Student: The target is an OmpR/PhoB-type domain-containing protein from the Terrabacteria group: MFRPEELLARIRVALRRNISEQSLDQAQPIFVNGNLQIDYLANTVFVHGKEVHLTPIEYKLLVVLSKHVGKVLTHNFLLKEVWQTVLQSDVPSLRVFMATLRKKIEEDPANPKYIQTHIRVGYRMLRHVEEE

The starting antibody Fv, numbered sequentially along each chain, is: VH: EVQLVQSGAEVKKPGESLKISCKGSGYSSTFPPIGWVRQMPGKGLEWMGIIFPNYGETRYSPSFQGQVTISADKSITTAYLQWSSLKASDTAMYYCARYSSGGPTISLDLWGQGTLVTVSS VL: DIVMTQTPLSSPVTLGQPASISCRSSQSLLDLEGYEHLSWLQQRPGQPPRLLIYEASERASGVPDRFSGSGAGTDFTLKISRVEAEDVGVYYCMQTVDLPYTFGGGTKVEIK

All structures and binding effects here come from computation rather than measurement.

What happens with E to I at position 57 and Y to N at position 99, both in VH?

Tutor: Predicted affinity is far lower. VH E57 hydrogen-bonds to target T55 and the I57 backbone, and VH Y99 to the target's P92 backbone. Losing those bonds may matter, but the variant cannot be placed reliably.

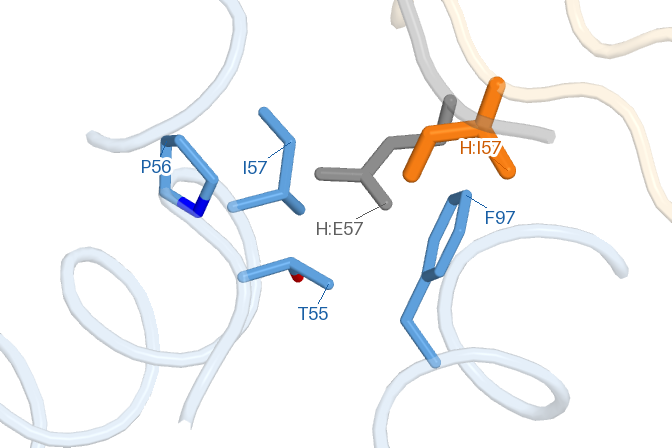
VH E to I at position 57, old side chain gray and new orange, with target T55, P56, I57 and F97 in blue. Only one of the repeated predictions is pictured each time, with dashes for its possible hydrogen bonds; the text counts only contacts that most of the models share.

Student: And E to K at position 57 with P to Q at position 104, in VH?

Tutor: This is predicted to diminish binding greatly. Lysine reverses the charge near target T55, while glutamine may loosen the loop whose backbone bonds to target R95. Without a dependable structure, both explanations are guesses.

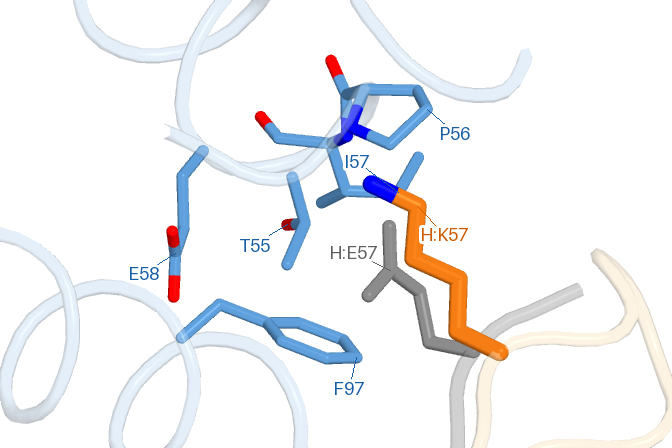
VH E to K at position 57, overlaid on the parent's pose, near target T55, I57, E58 and F97.

Student: What about VH Y to N at position 55 with P to Y at position 104?

Tutor: Again, predicted affinity is much lower. VH Y55 rests against target W83, D90 and F97, a surface asparagine probably cannot cover. The new arrangement is uncertain, and either mutation could be responsible.

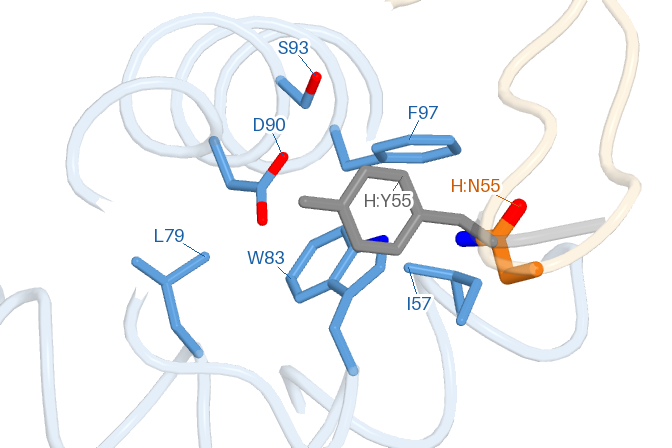
VH Y to N at position 55, beside target W83, D90 and F97.

Student: What does VL L to P at position 32 do?

Tutor: Predicted affinity is essentially unchanged. The residue trades target A110 and P112 for T117, and gains and losses elsewhere may balance. The parent sequence stays.

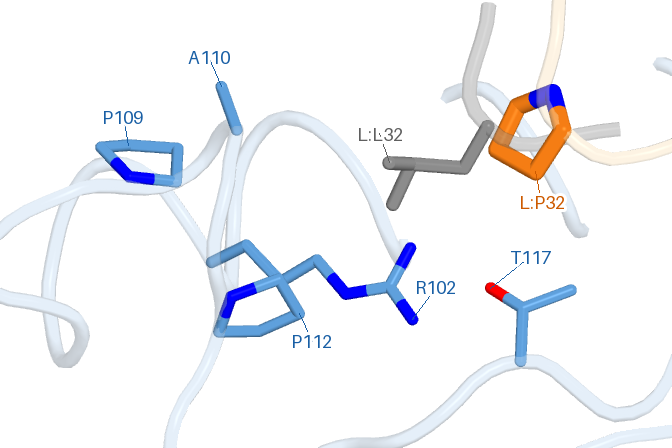
VL L to P at position 32, near target A110, P112 and T117.

Student: And VH Y to F at position 55?

Tutor: That is predicted to boost binding. Removing the hydroxyl costs a hydrogen bond to target D90, but the ring keeps its neighbors and adds target L79 and S93, while its backbone bonds to W83. Phenylalanine seems to suit this largely hydrophobic patch, even though VH E57 loses its hydrogen bonds. This becomes the parent sequence.

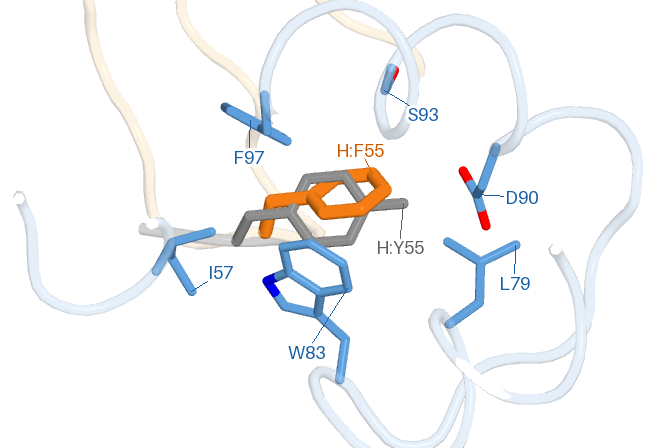
VH Y to F at position 55, among target L79, W83, D90, S93 and F97.

Student: How about VH I to Y at position 106 with VL Y to R at position 101?

Tutor: Predicted affinity is sharply lower, and the contacts do not explain it. VH Y106 keeps target P92 and V96 and adds hydrogen bonds to S93. VL position 101 only grazes target V96 with either residue.

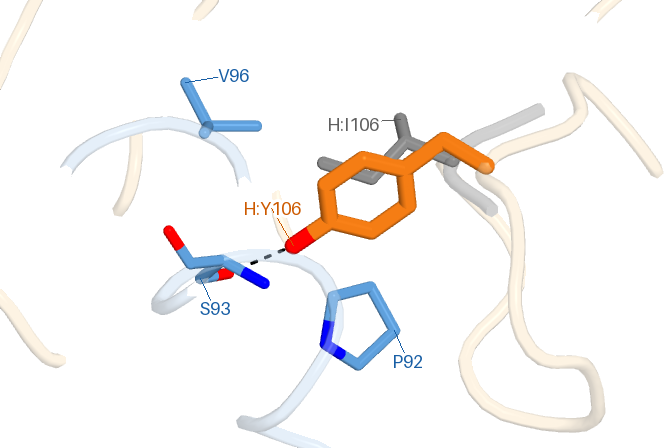
VH I to Y at position 106, with target P92, S93 and V96.

Student: What about VH F to Y at position 55 with S to K at position 101?

Tutor: The pair is predicted to diminish binding. It restores the less favored tyrosine, and VH K101 still meets target S89 but lacks serine's hydrogen bond to its backbone. Lysine's own share is unclear.

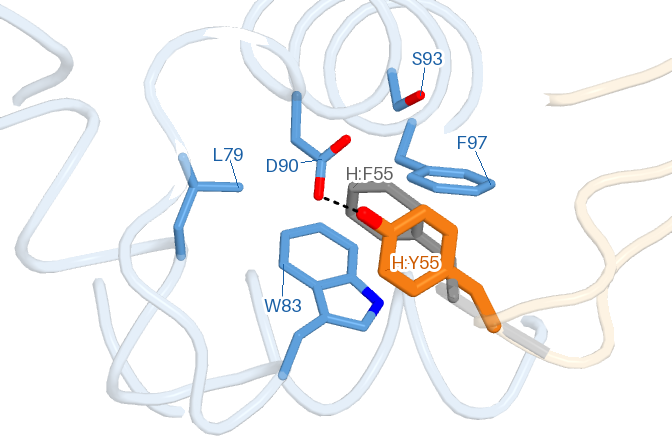
VH F to Y at position 55, beside target W83, D90 and F97.

Student: And VH N to Q at position 54 with VL L to Y at position 99?

Tutor: This variant has far lower predicted affinity. VH Q54 stays marginal, brushing target W83 but no longer D90, while VL Y99 lies more fully against target V96 and T100 and leaves K103. These small shifts offer no clear explanation.

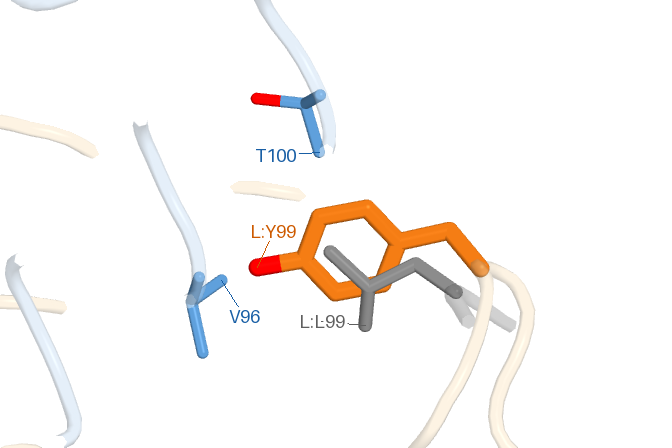
VL L to Y at position 99, with target V96 and T100.

Student: What does VL L to P at position 32 do in the current parent sequence?

Tutor: Here predicted affinity is lower. Proline keeps target R102 but loses A110 and P112, this time without gaining T117. VH R59 also loses its salt bridge to target E58. The mutation's effect apparently depends on its background.

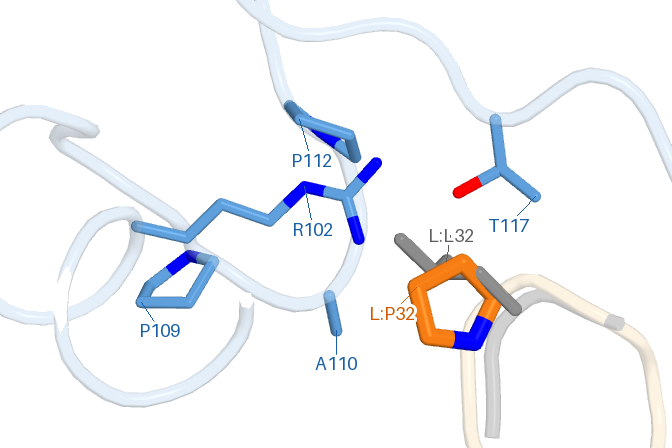
VL L to P at position 32, near target R102, A110 and P112.

Student: How about VH N to K at position 54 with I to L at position 106?

Tutor: Together they are predicted to boost binding. Where asparagine hardly reaches target D90, VH K54 forms a salt bridge. VH L106 keeps target P92 but releases V96. The charge pair is a plausible cause, though neither mutation is isolated. Both enter the parent sequence.

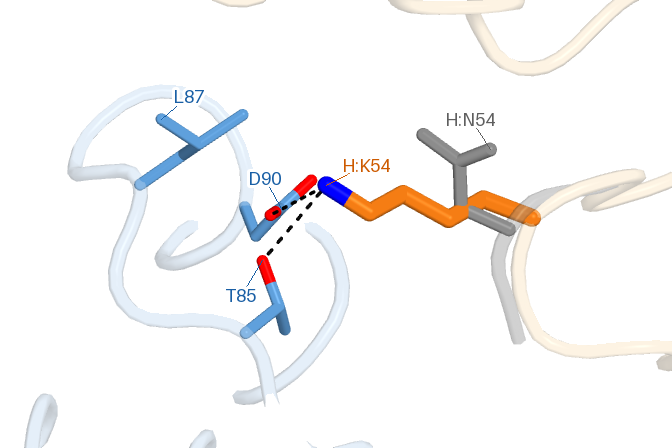
VH N to K at position 54, with target T85, L87 and D90.

Student: And VH K to R at position 54 with E to R at position 57?

Tutor: Predicted affinity is much lower. VH R54 retains the bridge to target D90 and adds T85 and L87. VH R57 still lies against target I57 and F97, but VH R59 loses its bridge to target E58, perhaps disturbed by the added positive charge.

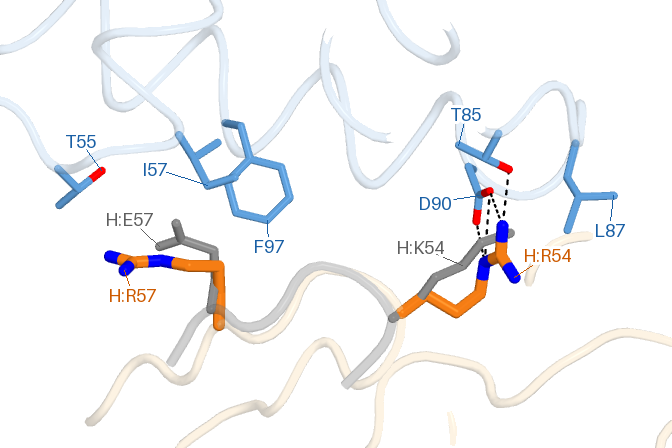
VH K to R at position 54 and E to R at position 57, with target T55, I57, T85, D90 and F97.

Student: What about VL E to L at position 33 with D to K at position 98?

Tutor: These are predicted to diminish binding severely. Two salt bridges disappear, from VL E33 to target R95 and from VL D98 to target K103. Leucine touches target I119 and R120, and lysine finds no lasting partner. This basic surface appears to prefer acidic side chains.

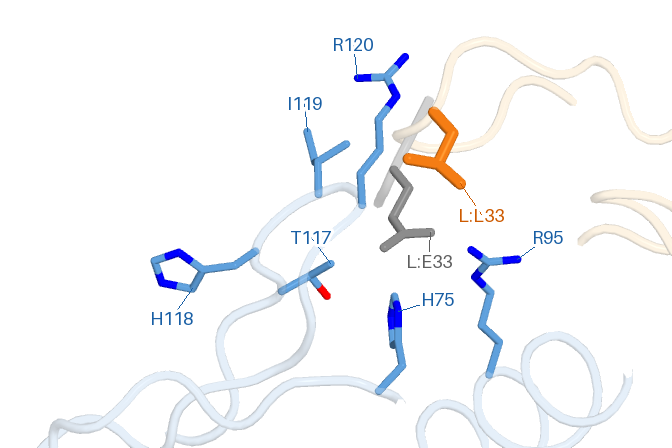
VL E to L at position 33, near target R95, T117, I119 and R120.

Student: And VH F to T at position 52 with VL L to I at position 99?

Tutor: The predicted affinity ends up far lower. VH F52 covers target S93, V96 and F97, and the VL L99 backbone bonds to target K103. Threonine may be too small to replace the ring, but no trustworthy structure emerges to check this.

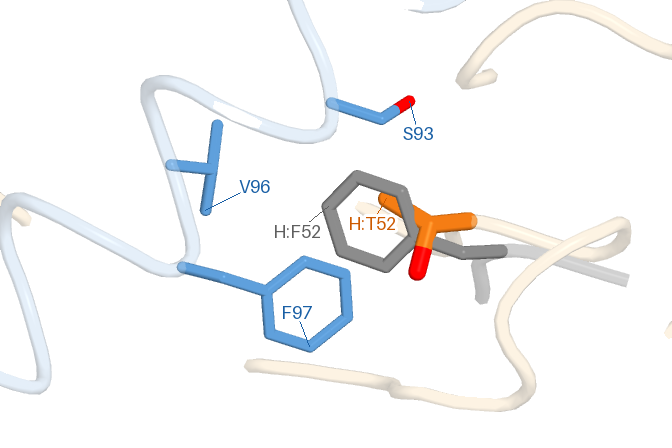
VH F to T at position 52, beside target S93, V96 and F97.

Student: How about VH S to T at position 101 with VL G to E at position 34?

Tutor: Predicted affinity is higher. VH T101 contacts target S89 just as serine does, while VL E34 reaches target I119, which glycine does not. VL E33 gives up I119 and bonds to target H75, and VL Y35 settles against target R120. The gain may come from this VL loop, although threonine could contribute. Both mutations are kept.

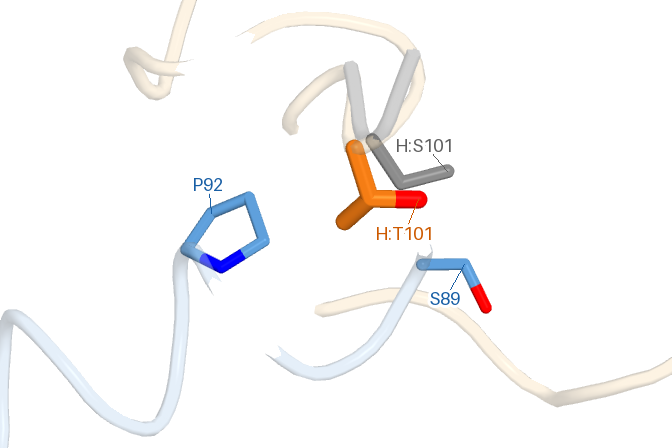
VH S to T at position 101, with target S89 and P92.

Student: Which design is best overall?

Tutor: That last variant, whose predicted affinity is far higher than the starting design's. It carries VH K54, F55, T101 and L106, plus VL E34: VH: EVQLVQSGAEVKKPGESLKISCKGSGYSSTFPPIGWVRQMPGKGLEWMGIIFPKFGETRYSPSFQGQVTISADKSITTAYLQWSSLKASDTAMYYCARYSTGGPTLSLDLWGQGTLVTVSS VL: DIVMTQTPLSSPVTLGQPASISCRSSQSLLDLEEYEHLSWLQQRPGQPPRLLIYEASERASGVPDRFSGSGAGTDFTLKISRVEAEDVGVYYCMQTVDLPYTFGGGTKVEIK

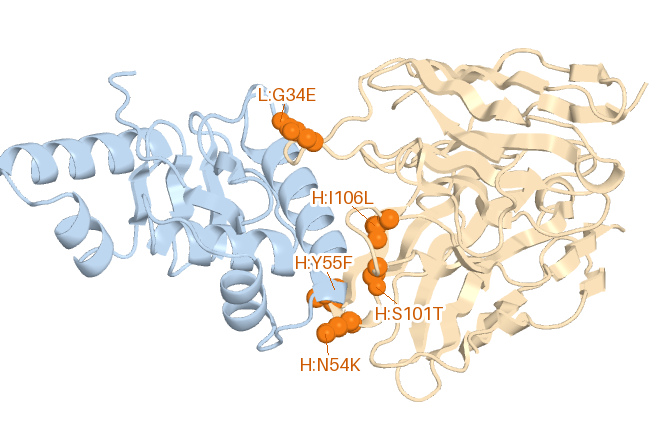
The final complex, target pale blue and binder pale orange, with side chains that differ from the start as orange spheres.

Student: So what does this target want from a binder?

Tutor: The predictions favor aromatic rings at VH 52 and 55 against the patch around target F97, with phenylalanine over tyrosine at 55. Around them, they favor complementary charges: VH K54 for target D90, VH R59 for target E58, VL E33 for target R95 and VL D98 for target K103. VH E57 supplies hydrogen bonds, as do the backbones of VH P104 and VL L99, while VL L32, E34 and Y35 extend the contact surface.

They disfavor replacing the acids at VH 57, VL 33 and VL 98, shrinking the two rings, or putting tyrosine at VH 106 or VL 99, though all of those warnings rest on paired mutations. Proline at VL 32 is neutral at best.